Biochemist: Which surface does this nanobody cover on its target, a cysteine-rich VLP domain-containing protein from Bacillota?

The target sequence: MENRFCKRCLLDVIFEEAEYKNMKEYIESISEHIKTEEHEYARRLNFCLQCDNLINGMCKICGCFVEMRAAVKTNYCPSIEKKW

The starting binder: DVQLVESGGGSVQAGGSLRLSCAASGRTSSLKRMAWFRQAPGKEREFVVAIFLKYGYPSYADSVKGRFTISVDNAKDTVYLQMNSLKPEDTAVYYCAASKEFSVLLRSFGYWGLGTQVTVSS

Modelled complex:
């Protein structure tokens, strides 16, 4: 198993509850017409949860929080395999 | 607020099966995910499996894929863990955990049971 750390992985060590709440607030503010429906959101996150590229809530391919990227309908998995 | 009670632990020989249950009670309507973790003596607690309750999407640790199956009875706010082909290395206290959030972060699990012992002898 890979034990590599990235800068975003180190942020998890200092990741504060306020910063987590800010991320969730952002997701809640996404316009309804572009926001991923709950069922599809859960499906997307579940693929990320089983993906080797997931590091402390971020995808190492794009360097973005998967919870934020998956929350927009037209976004896609950045992996060549297009897991979602 | 939310209480989790595990059951179904016990002793079994290698190759055997056990089925764990975790019943959630209290204000359970806000729960989004439930999970099983385990902790063997002298080791850190490790993730085993989680599931998005409403949609039934499971995610497994590599060490248990193909041997363990999680399922949900949403009417009873209960998750089950079917453990097949058990190995001595599966010996641990198994903890049920729950989260009110759609989150991929393990720290989002804020509710924990007291655990149930699983012992697999060779």
């Amino acid at each position: 198993m890979e034990n590599r750390f990235c800068k975003r992985c180190l942020l998890d060590v200092i990741f504060e509850e306020a910063e987590y709440k800010n991320m969730k607030e952002y997701i809640e503010s996404i316009s309804e017409h572009i926001k991923t429906e709950e069922h599809e959101y859960a499906r997307r996150l579940n693929f990320c949860l089983q993906c080797d590229n997931l590091i402390n809530g971020m995808c190492k391919i794009c360097g973005c929080f998967v919870e934020m990227r998956a929350a927009v309908k037209t976004n896609y998995c950045p992996s060549i395999e297009k897991k979602w | 607020d939310v209480q989790l009670v595990e059951s179904g632990g016990g002793s079994v020989q290698a190759g055997g099966s056990l089925r764990l249950s975790c019943a959630a009670s209290g204000r359970t309507s806000s729960l989004k995910r439930m999970a099983w973790f385990r902790q063997a003596p002298g080791k850190e607690r490790e993730f085993v499996v989680a599931i998005f309750l409403k949609y039934g999407y499971p995610s497994y640790a590599d060490s248990v894929k193909g041997r363990f199956t999680i399922s949900v009875d949403n009417a009873k706010d209960t998750v089950y863990l079917q453990m097949n082909s058990l190995k001595p290395e599966d010996t641990a206290v198994y903890y049920c955990a729950a989260s009110k959030e759609f989150s991929v972060l393990l720290r989002s699990f804020g509710y924990w049971g007291l655990g149930t012992q699983v012992t697999v002898s060779s």

Structural biologist: A largely helical face and its neighbouring loops, contacted mostly by CDR2 and CDR3. Numbering runs sequentially along each chain, without an antibody scheme. Every structure and change in binding here is computed, not measured.

Biochemist: Binder Phe52 rests against target Ala42, Leu45, Asn46 and Leu49. Is the Phe52Ile mutant at least as good as the start?

Structural biologist: No, it is predicted to fall short. Isoleucine loses both leucines, probably for lack of reach, and new contacts elsewhere do not compensate.

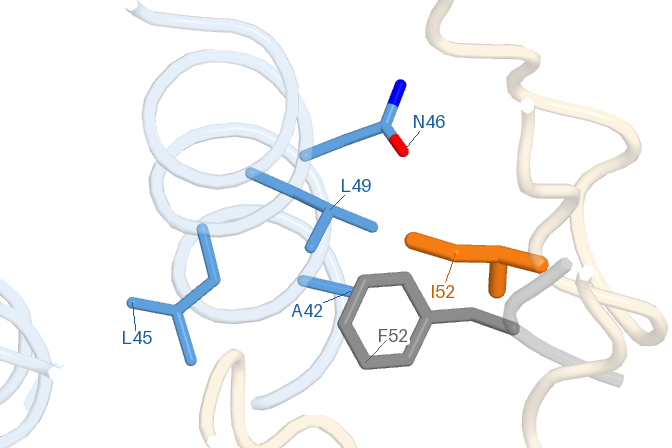
Phe52Ile beside target Ala42, Leu45, Asn46 and Leu49, with the old side chain gray, the new orange and target residues blue. The close-ups each come from a single predicted structure, whose polar contacts are dashed; some don't hold up in repeat predictions, and the text doesn't count them.

Biochemist: Binder Ser103 hydrogen-bonds to target Tyr20 and Glu67. What does Ser103His do to affinity?

Structural biologist: It lowers predicted affinity sharply, leaving no reliable binding pose. The ring may be too bulky for a space that suits a hydroxyl.

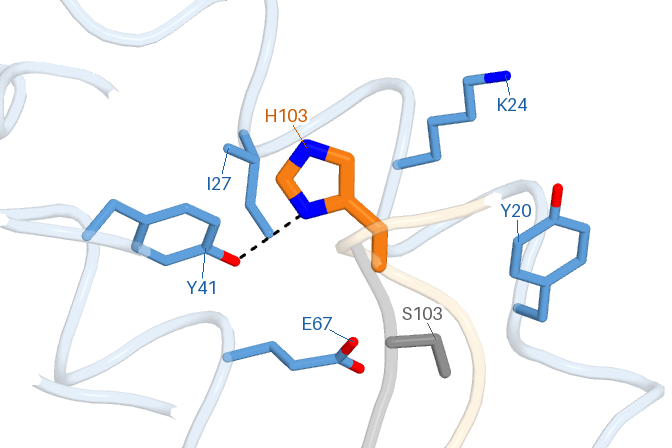
Ser103His with target Tyr20, Tyr41 and Glu67.

Biochemist: Binder Tyr55 lies against target Glu38, His39 and Ala42, hydrogen-bonding to Glu38. How does Tyr55Phe change binding?

Structural biologist: It leaves modelled binding about as is. The ring keeps its neighbours, so the hydroxyl seems dispensable. Without a gain, tyrosine stays.

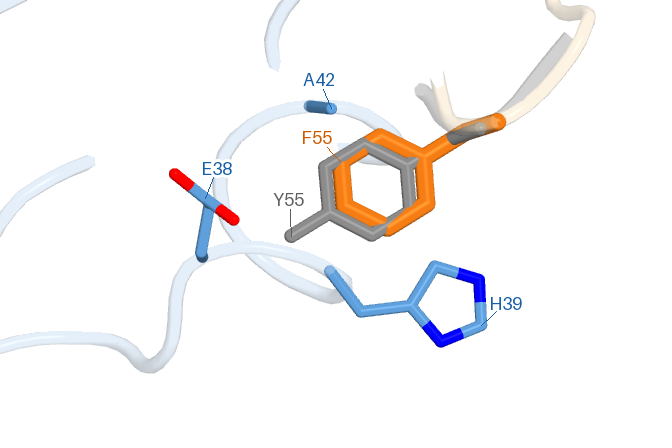
Tyr55Phe with target Glu38, His39 and Ala42.

Biochemist: Binder Phe102 touches target Glu38, Tyr41 and Ala42. What would you anticipate from Phe102Leu?

Structural biologist: Essentially no predicted change, so it is not adopted. Leucine retains target Glu38 and Tyr41, apparently enough, although binder Pro58 loses its backbone hydrogen bond to target Asn46.

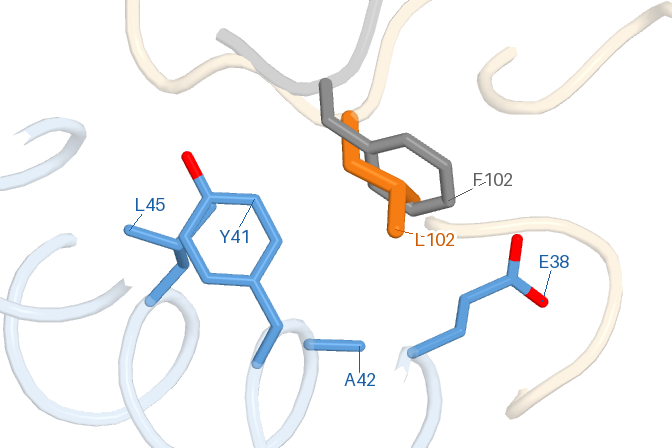
Phe102Leu with target Glu38, Tyr41 and Ala42.

Biochemist: Binder Glu101 hydrogen-bonds to target Tyr20 and touches Lys24, while binder Arg107 bonds to the backbone of target Phe15. Does changing both along with Phe102, as Glu101Ile, Phe102Tyr and Arg107Phe, match the start?

Structural biologist: Yes, and it is predicted to surpass it, becoming the working design. Ile101 meets target Tyr20 and Lys24, Tyr102 keeps the old ring's partners, and Phe107 lies against target Phe15 and Tyr20. Nonpolar cover for those aromatics plausibly helps, but no substitution can be credited alone.

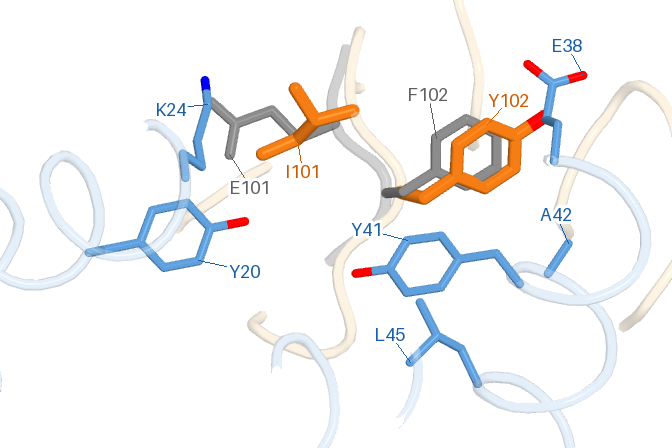
Phe102Tyr and Glu101Ile with target Tyr20, Lys24, Glu38 and Tyr41.

Biochemist: With binder Phe107 now against target Phe15 and Tyr20, what does Phe107Leu do to affinity?

Structural biologist: Computed affinity drops steeply, and the binder cannot be placed with confidence. Leucine may fit those rings poorly, but there are no contacts to confirm that.

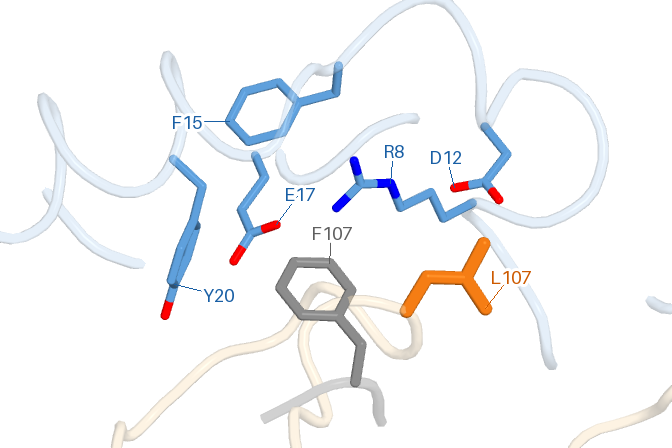
Phe107Leu with target Phe15, Glu17 and Tyr20.

Biochemist: Binder Tyr57 hydrogen-bonds to target His39 and also covers Ala42, Arg43 and Asn46. Briefly, how does Tyr57Glu change binding?

Structural biologist: It severely erodes predicted binding. Glutamate makes only a backbone hydrogen bond to target Asn46, and binder Arg33 leaves target Leu49. A flexible, charged side chain probably cannot replace a broad ring along this helix.

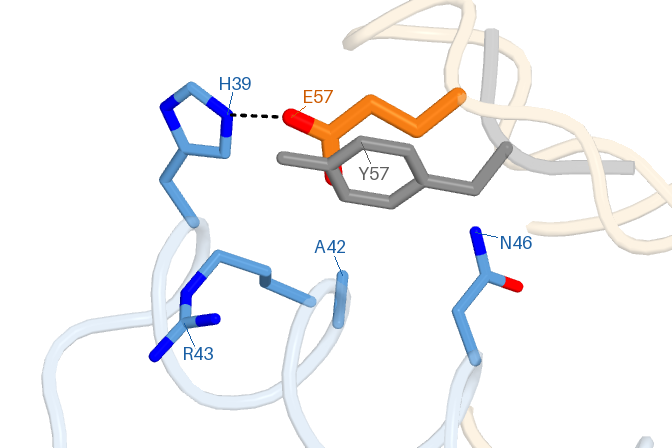
Tyr57Glu with target His39, Ala42, Arg43 and Asn46.

Biochemist: Binder Arg33 touches target Leu49, binder Tyr55 bonds to target Glu38 and the His39 backbone, and binder Ser59 grazes target Asn46, Leu49 and Gln50. What would you expect from Arg33Tyr, Tyr55Arg and Ser59Tyr together?

Structural biologist: A large predicted decline, with no dependable pose. The new tyrosines might crowd the helix, or arginine might replace the ring poorly; I cannot separate these effects.

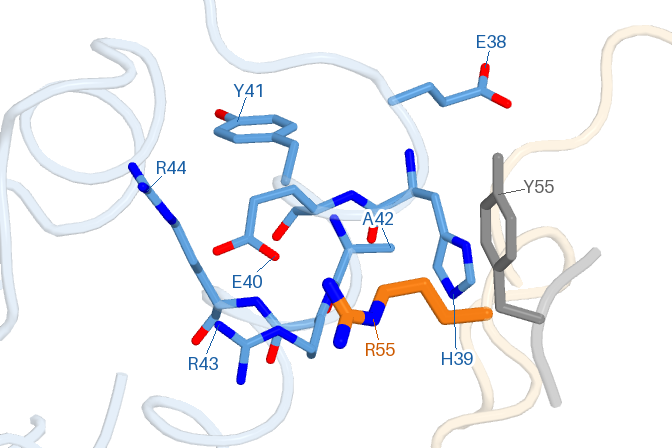
Tyr55Arg, laid onto the earlier design's pose, with target Glu38, His39 and Ala42.

Biochemist: Binder Val104 nestles among target Leu45, Leu49, Leu54, Val66 and Glu67, with a backbone hydrogen bond to Glu67. Combine Val104Tyr with Tyr55Leu and Tyr57His, replacing both rings over target His39. Does that hold up against the working design?

Structural biologist: No, it falls far short in the prediction, and no convincing complex forms. Tyrosine may overfill valine's hydrophobic pocket, though either CDR2 substitution could contribute.

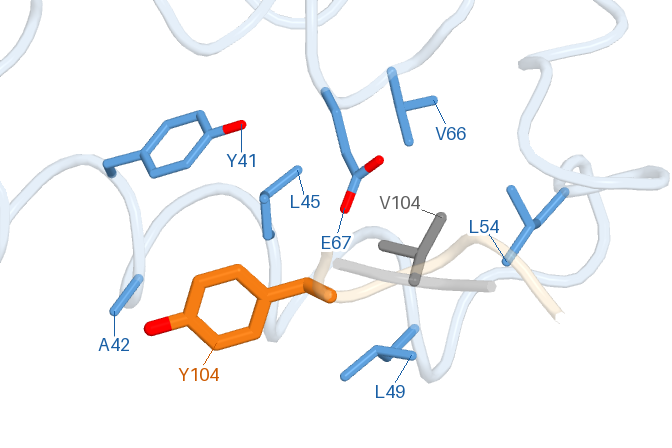
Val104Tyr with target Leu45, Leu49, Leu54 and Val66.

Biochemist: Binder Leu105 and Phe107 both contact target Phe15 and Tyr20, and binder Tyr57 bonds to target His39. What do Tyr57His, Leu105Phe and Phe107Tyr do to affinity?

Structural biologist: Together they greatly lower expected affinity, and the pose is uncertain. Tyr57His is shared with the previous mutant, which makes it a suspect without isolating it.

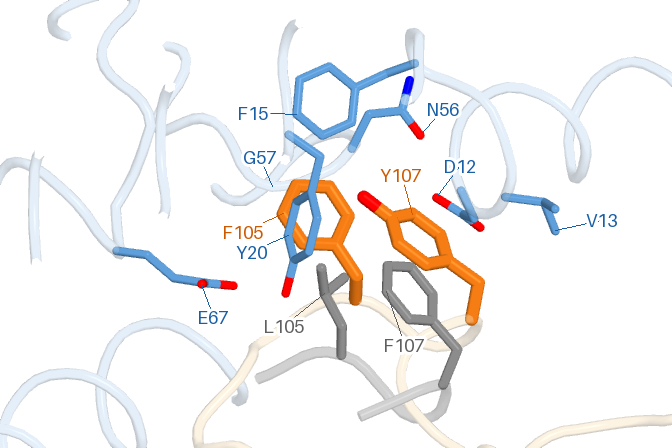
Leu105Phe and Phe107Tyr with target Phe15, Tyr20 and Asn56.

Biochemist: How do Tyr57Phe, Val104Ser and Leu105Phe change binding? The old residues touch target His39, Leu45 and Phe15 respectively, among others.

Structural biologist: They weaken modelled binding drastically, leaving no trustworthy arrangement. Serine in a hydrophobic pocket and the lost tyrosine hydroxyl are both plausible causes.

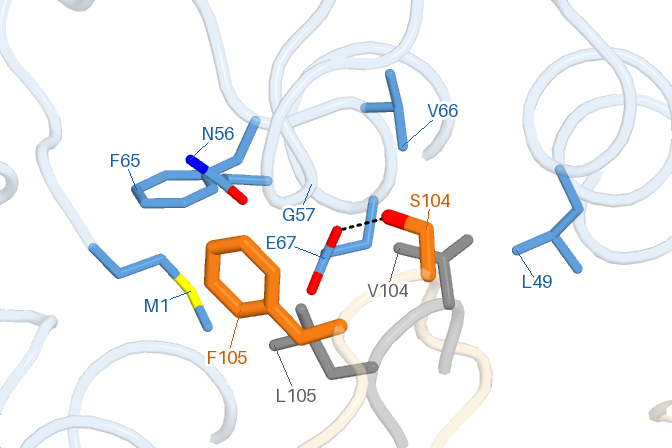
Leu105Phe and Val104Ser with target Leu49, Phe65, Val66 and Glu67.

Biochemist: Binder Leu53, in CDR2, makes no consistent target contact. What do you anticipate from Leu53Val?

Structural biologist: A predicted improvement, and it joins the working design. Valine makes no lasting contact either, so the contacts do not explain the gain. It might influence the loop's shape.

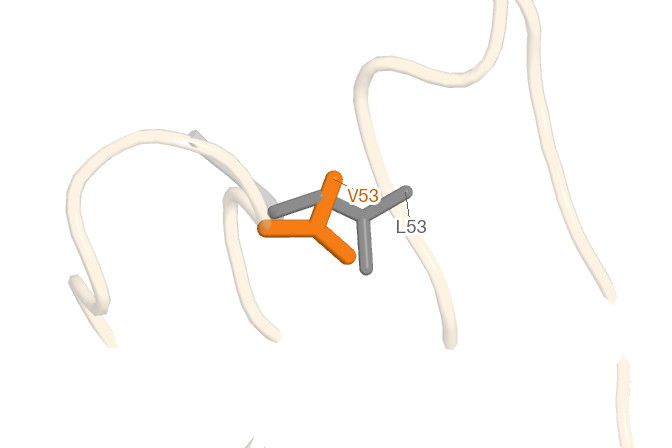
Leu53Val, with no target residue near enough to draw.

Biochemist: Binder Val104 still sits among the target's leucines and Val66. I need something at least as good as the working design. Does Val104Asn clear that bar?

Structural biologist: No, it is predicted to miss by far, without a credible pose. Burying an amide among nonpolar side chains is probably costly. The serine and tyrosine mutants also fit a need for something compact and hydrophobic, though they carry other substitutions.

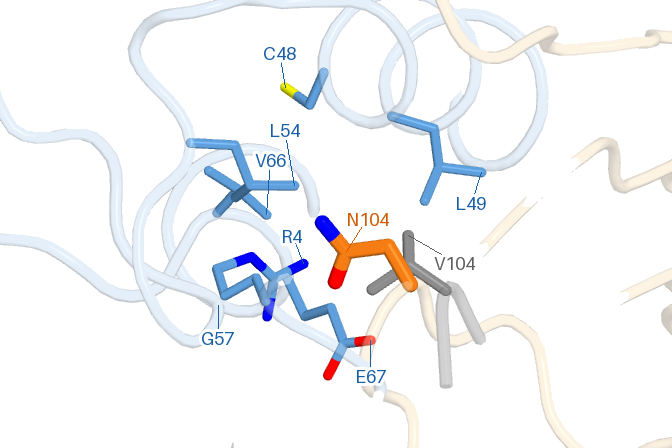
Val104Asn with target Leu49, Leu54, Val66 and Glu67.

Biochemist: Binder Ile101 leans on target Tyr20 and Lys24. What does Ile101Thr do to affinity?

Structural biologist: It lowers computed affinity. Threonine only brushes target Tyr20, and binder Val104 loses target Leu54. Although binder Ser103 now presses against that tyrosine, the smaller, more polar threonine likely covers too little.

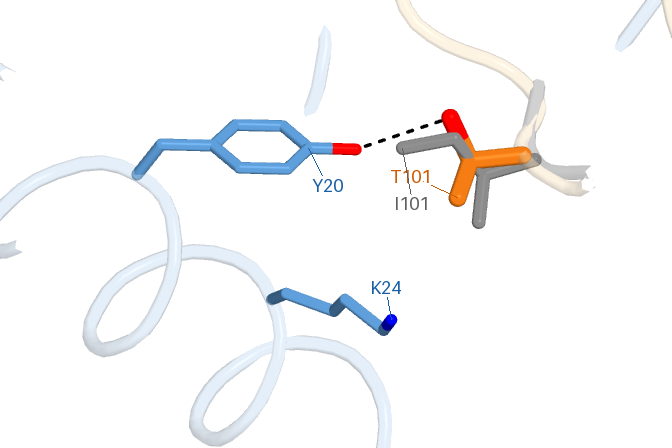
Ile101Thr with target Tyr20 and Lys24.

Biochemist: Back to binder Phe107, against target Phe15 and Tyr20. How does Phe107Ile change binding?

Structural biologist: Predicted binding stays about level, and phenylalanine remains. Isoleucine keeps only target Tyr20, which loses its hydrogen bond to binder Ser103. A ring is apparently not essential. Branching may explain why leucine fares so differently, but the contacts do not settle it.

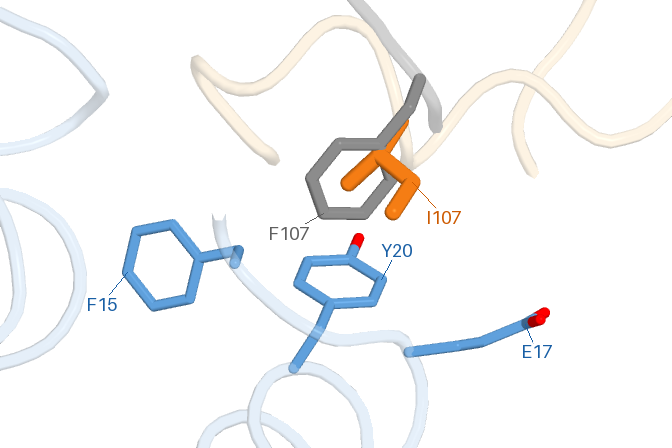
Phe107Ile with target Phe15, Glu17 and Tyr20.

Biochemist: Binder Leu105 also touches target Phe15 and Tyr20. What would you expect from Leu105Phe alone?

Structural biologist: Better predicted binding, so the working design takes it. The ring keeps both partners and adds target Asn56, Gly57, Phe65 and Glu67, though binder Val104 loses target Leu54. It probably fills the space beside these loops more fully. The earlier combinations containing it thus likely suffer from their other substitutions.

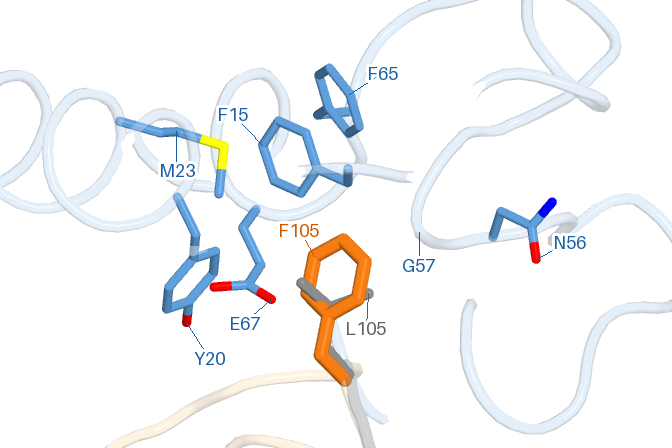
Leu105Phe with target Phe15, Tyr20, Asn56, Gly57, Phe65 and Glu67.

Biochemist: Binder Tyr57 spans target His39, Ala42, Arg43 and Asn46. Does Tyr57Ser at least equal the working design?

Structural biologist: No, it is predicted to be weaker. Serine merely skims target Asn46 and Gln50, binder Phe52 loses target Ala42, and binder Pro58 loses its backbone hydrogen bond. As with glutamate, removing the ring seems to loosen other contacts too.

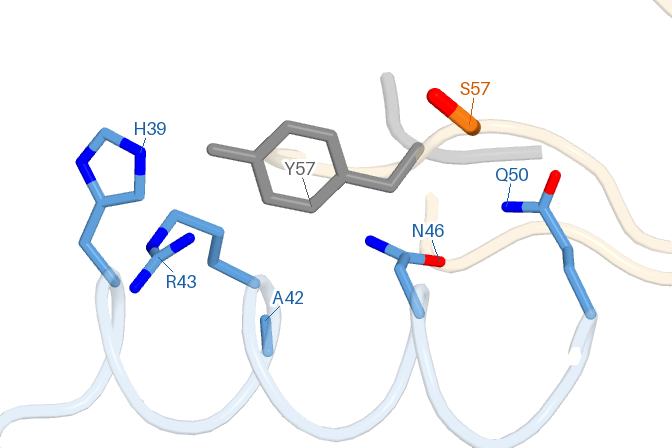
Tyr57Ser with target His39, Arg43, Asn46 and Gln50.

Biochemist: Binder Ile101 now contacts just target Tyr20. What does Ile101Met do to affinity?

Structural biologist: Nothing meaningful; predicted affinity holds steady, and isoleucine stays. Methionine reaches the same ring, suggesting that sufficient nonpolar surface matters more than exact shape.

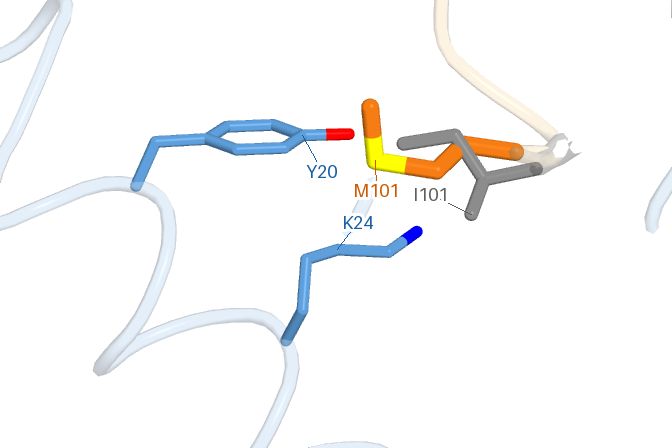
Ile101Met with target Tyr20 and Lys24.

Biochemist: Binder Tyr55 still hydrogen-bonds to target Glu38. How does Tyr55Phe change binding in this background?

Structural biologist: Modelled binding is again about unchanged, so tyrosine is kept. Phenylalanine preserves the packing against target Glu38, His39 and Ala42. Binder Tyr102 gains a hydrogen bond to that glutamate, perhaps offsetting the lost one.

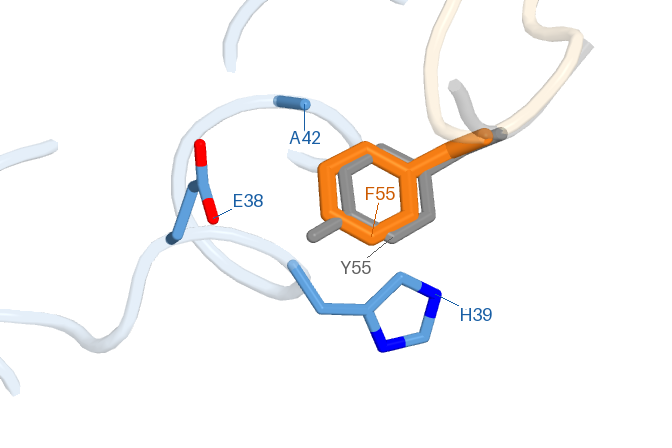
Tyr55Phe beside target Glu38, His39 and Ala42.

Biochemist: Which design comes out best overall?

Structural biologist: The one carrying Leu53Val, Glu101Ile, Phe102Tyr, Leu105Phe and Arg107Phe. It is predicted to bind far better than the start, with a confidently modelled interface.

Its sequence: DVQLVESGGGSVQAGGSLRLSCAASGRTSSLKRMAWFRQAPGKEREFVVAIFVKYGYPSYADSVKGRFTISVDNAKDTVYLQMNSLKPEDTAVYYCAASKIYSVFLFSFGYWGLGTQVTVSS

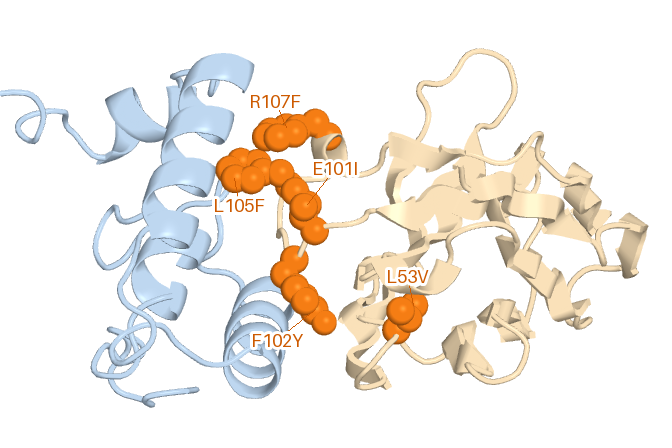
The final complex, with the target pale blue, the binder pale orange and side chains that differ from the start as orange spheres.

Biochemist: So what does this target want from a binder?

Structural biologist: Along the target helix from Glu38 to Leu49, the predictions favor aromatic rings at binder positions 52 and 57. Position 55 accepts tyrosine or phenylalanine, and 102 tolerates leucine as well as a ring. Binder Lys32 and Lys54 form salt bridges with target Glu38, though their importance is untested. Valine is favored over leucine at 53, for unclear reasons.

In CDR3, they favor a small hydrogen-bonding serine at 103, a compact hydrophobic valine at 104, and nonpolar cover around target Phe15 and Tyr20: isoleucine or methionine at 101, phenylalanine at 105, and phenylalanine or isoleucine at 107. They argue against removing the rings at 52 or 57, threonine at 101, histidine at 103, polar side chains at 104 and leucine at 107.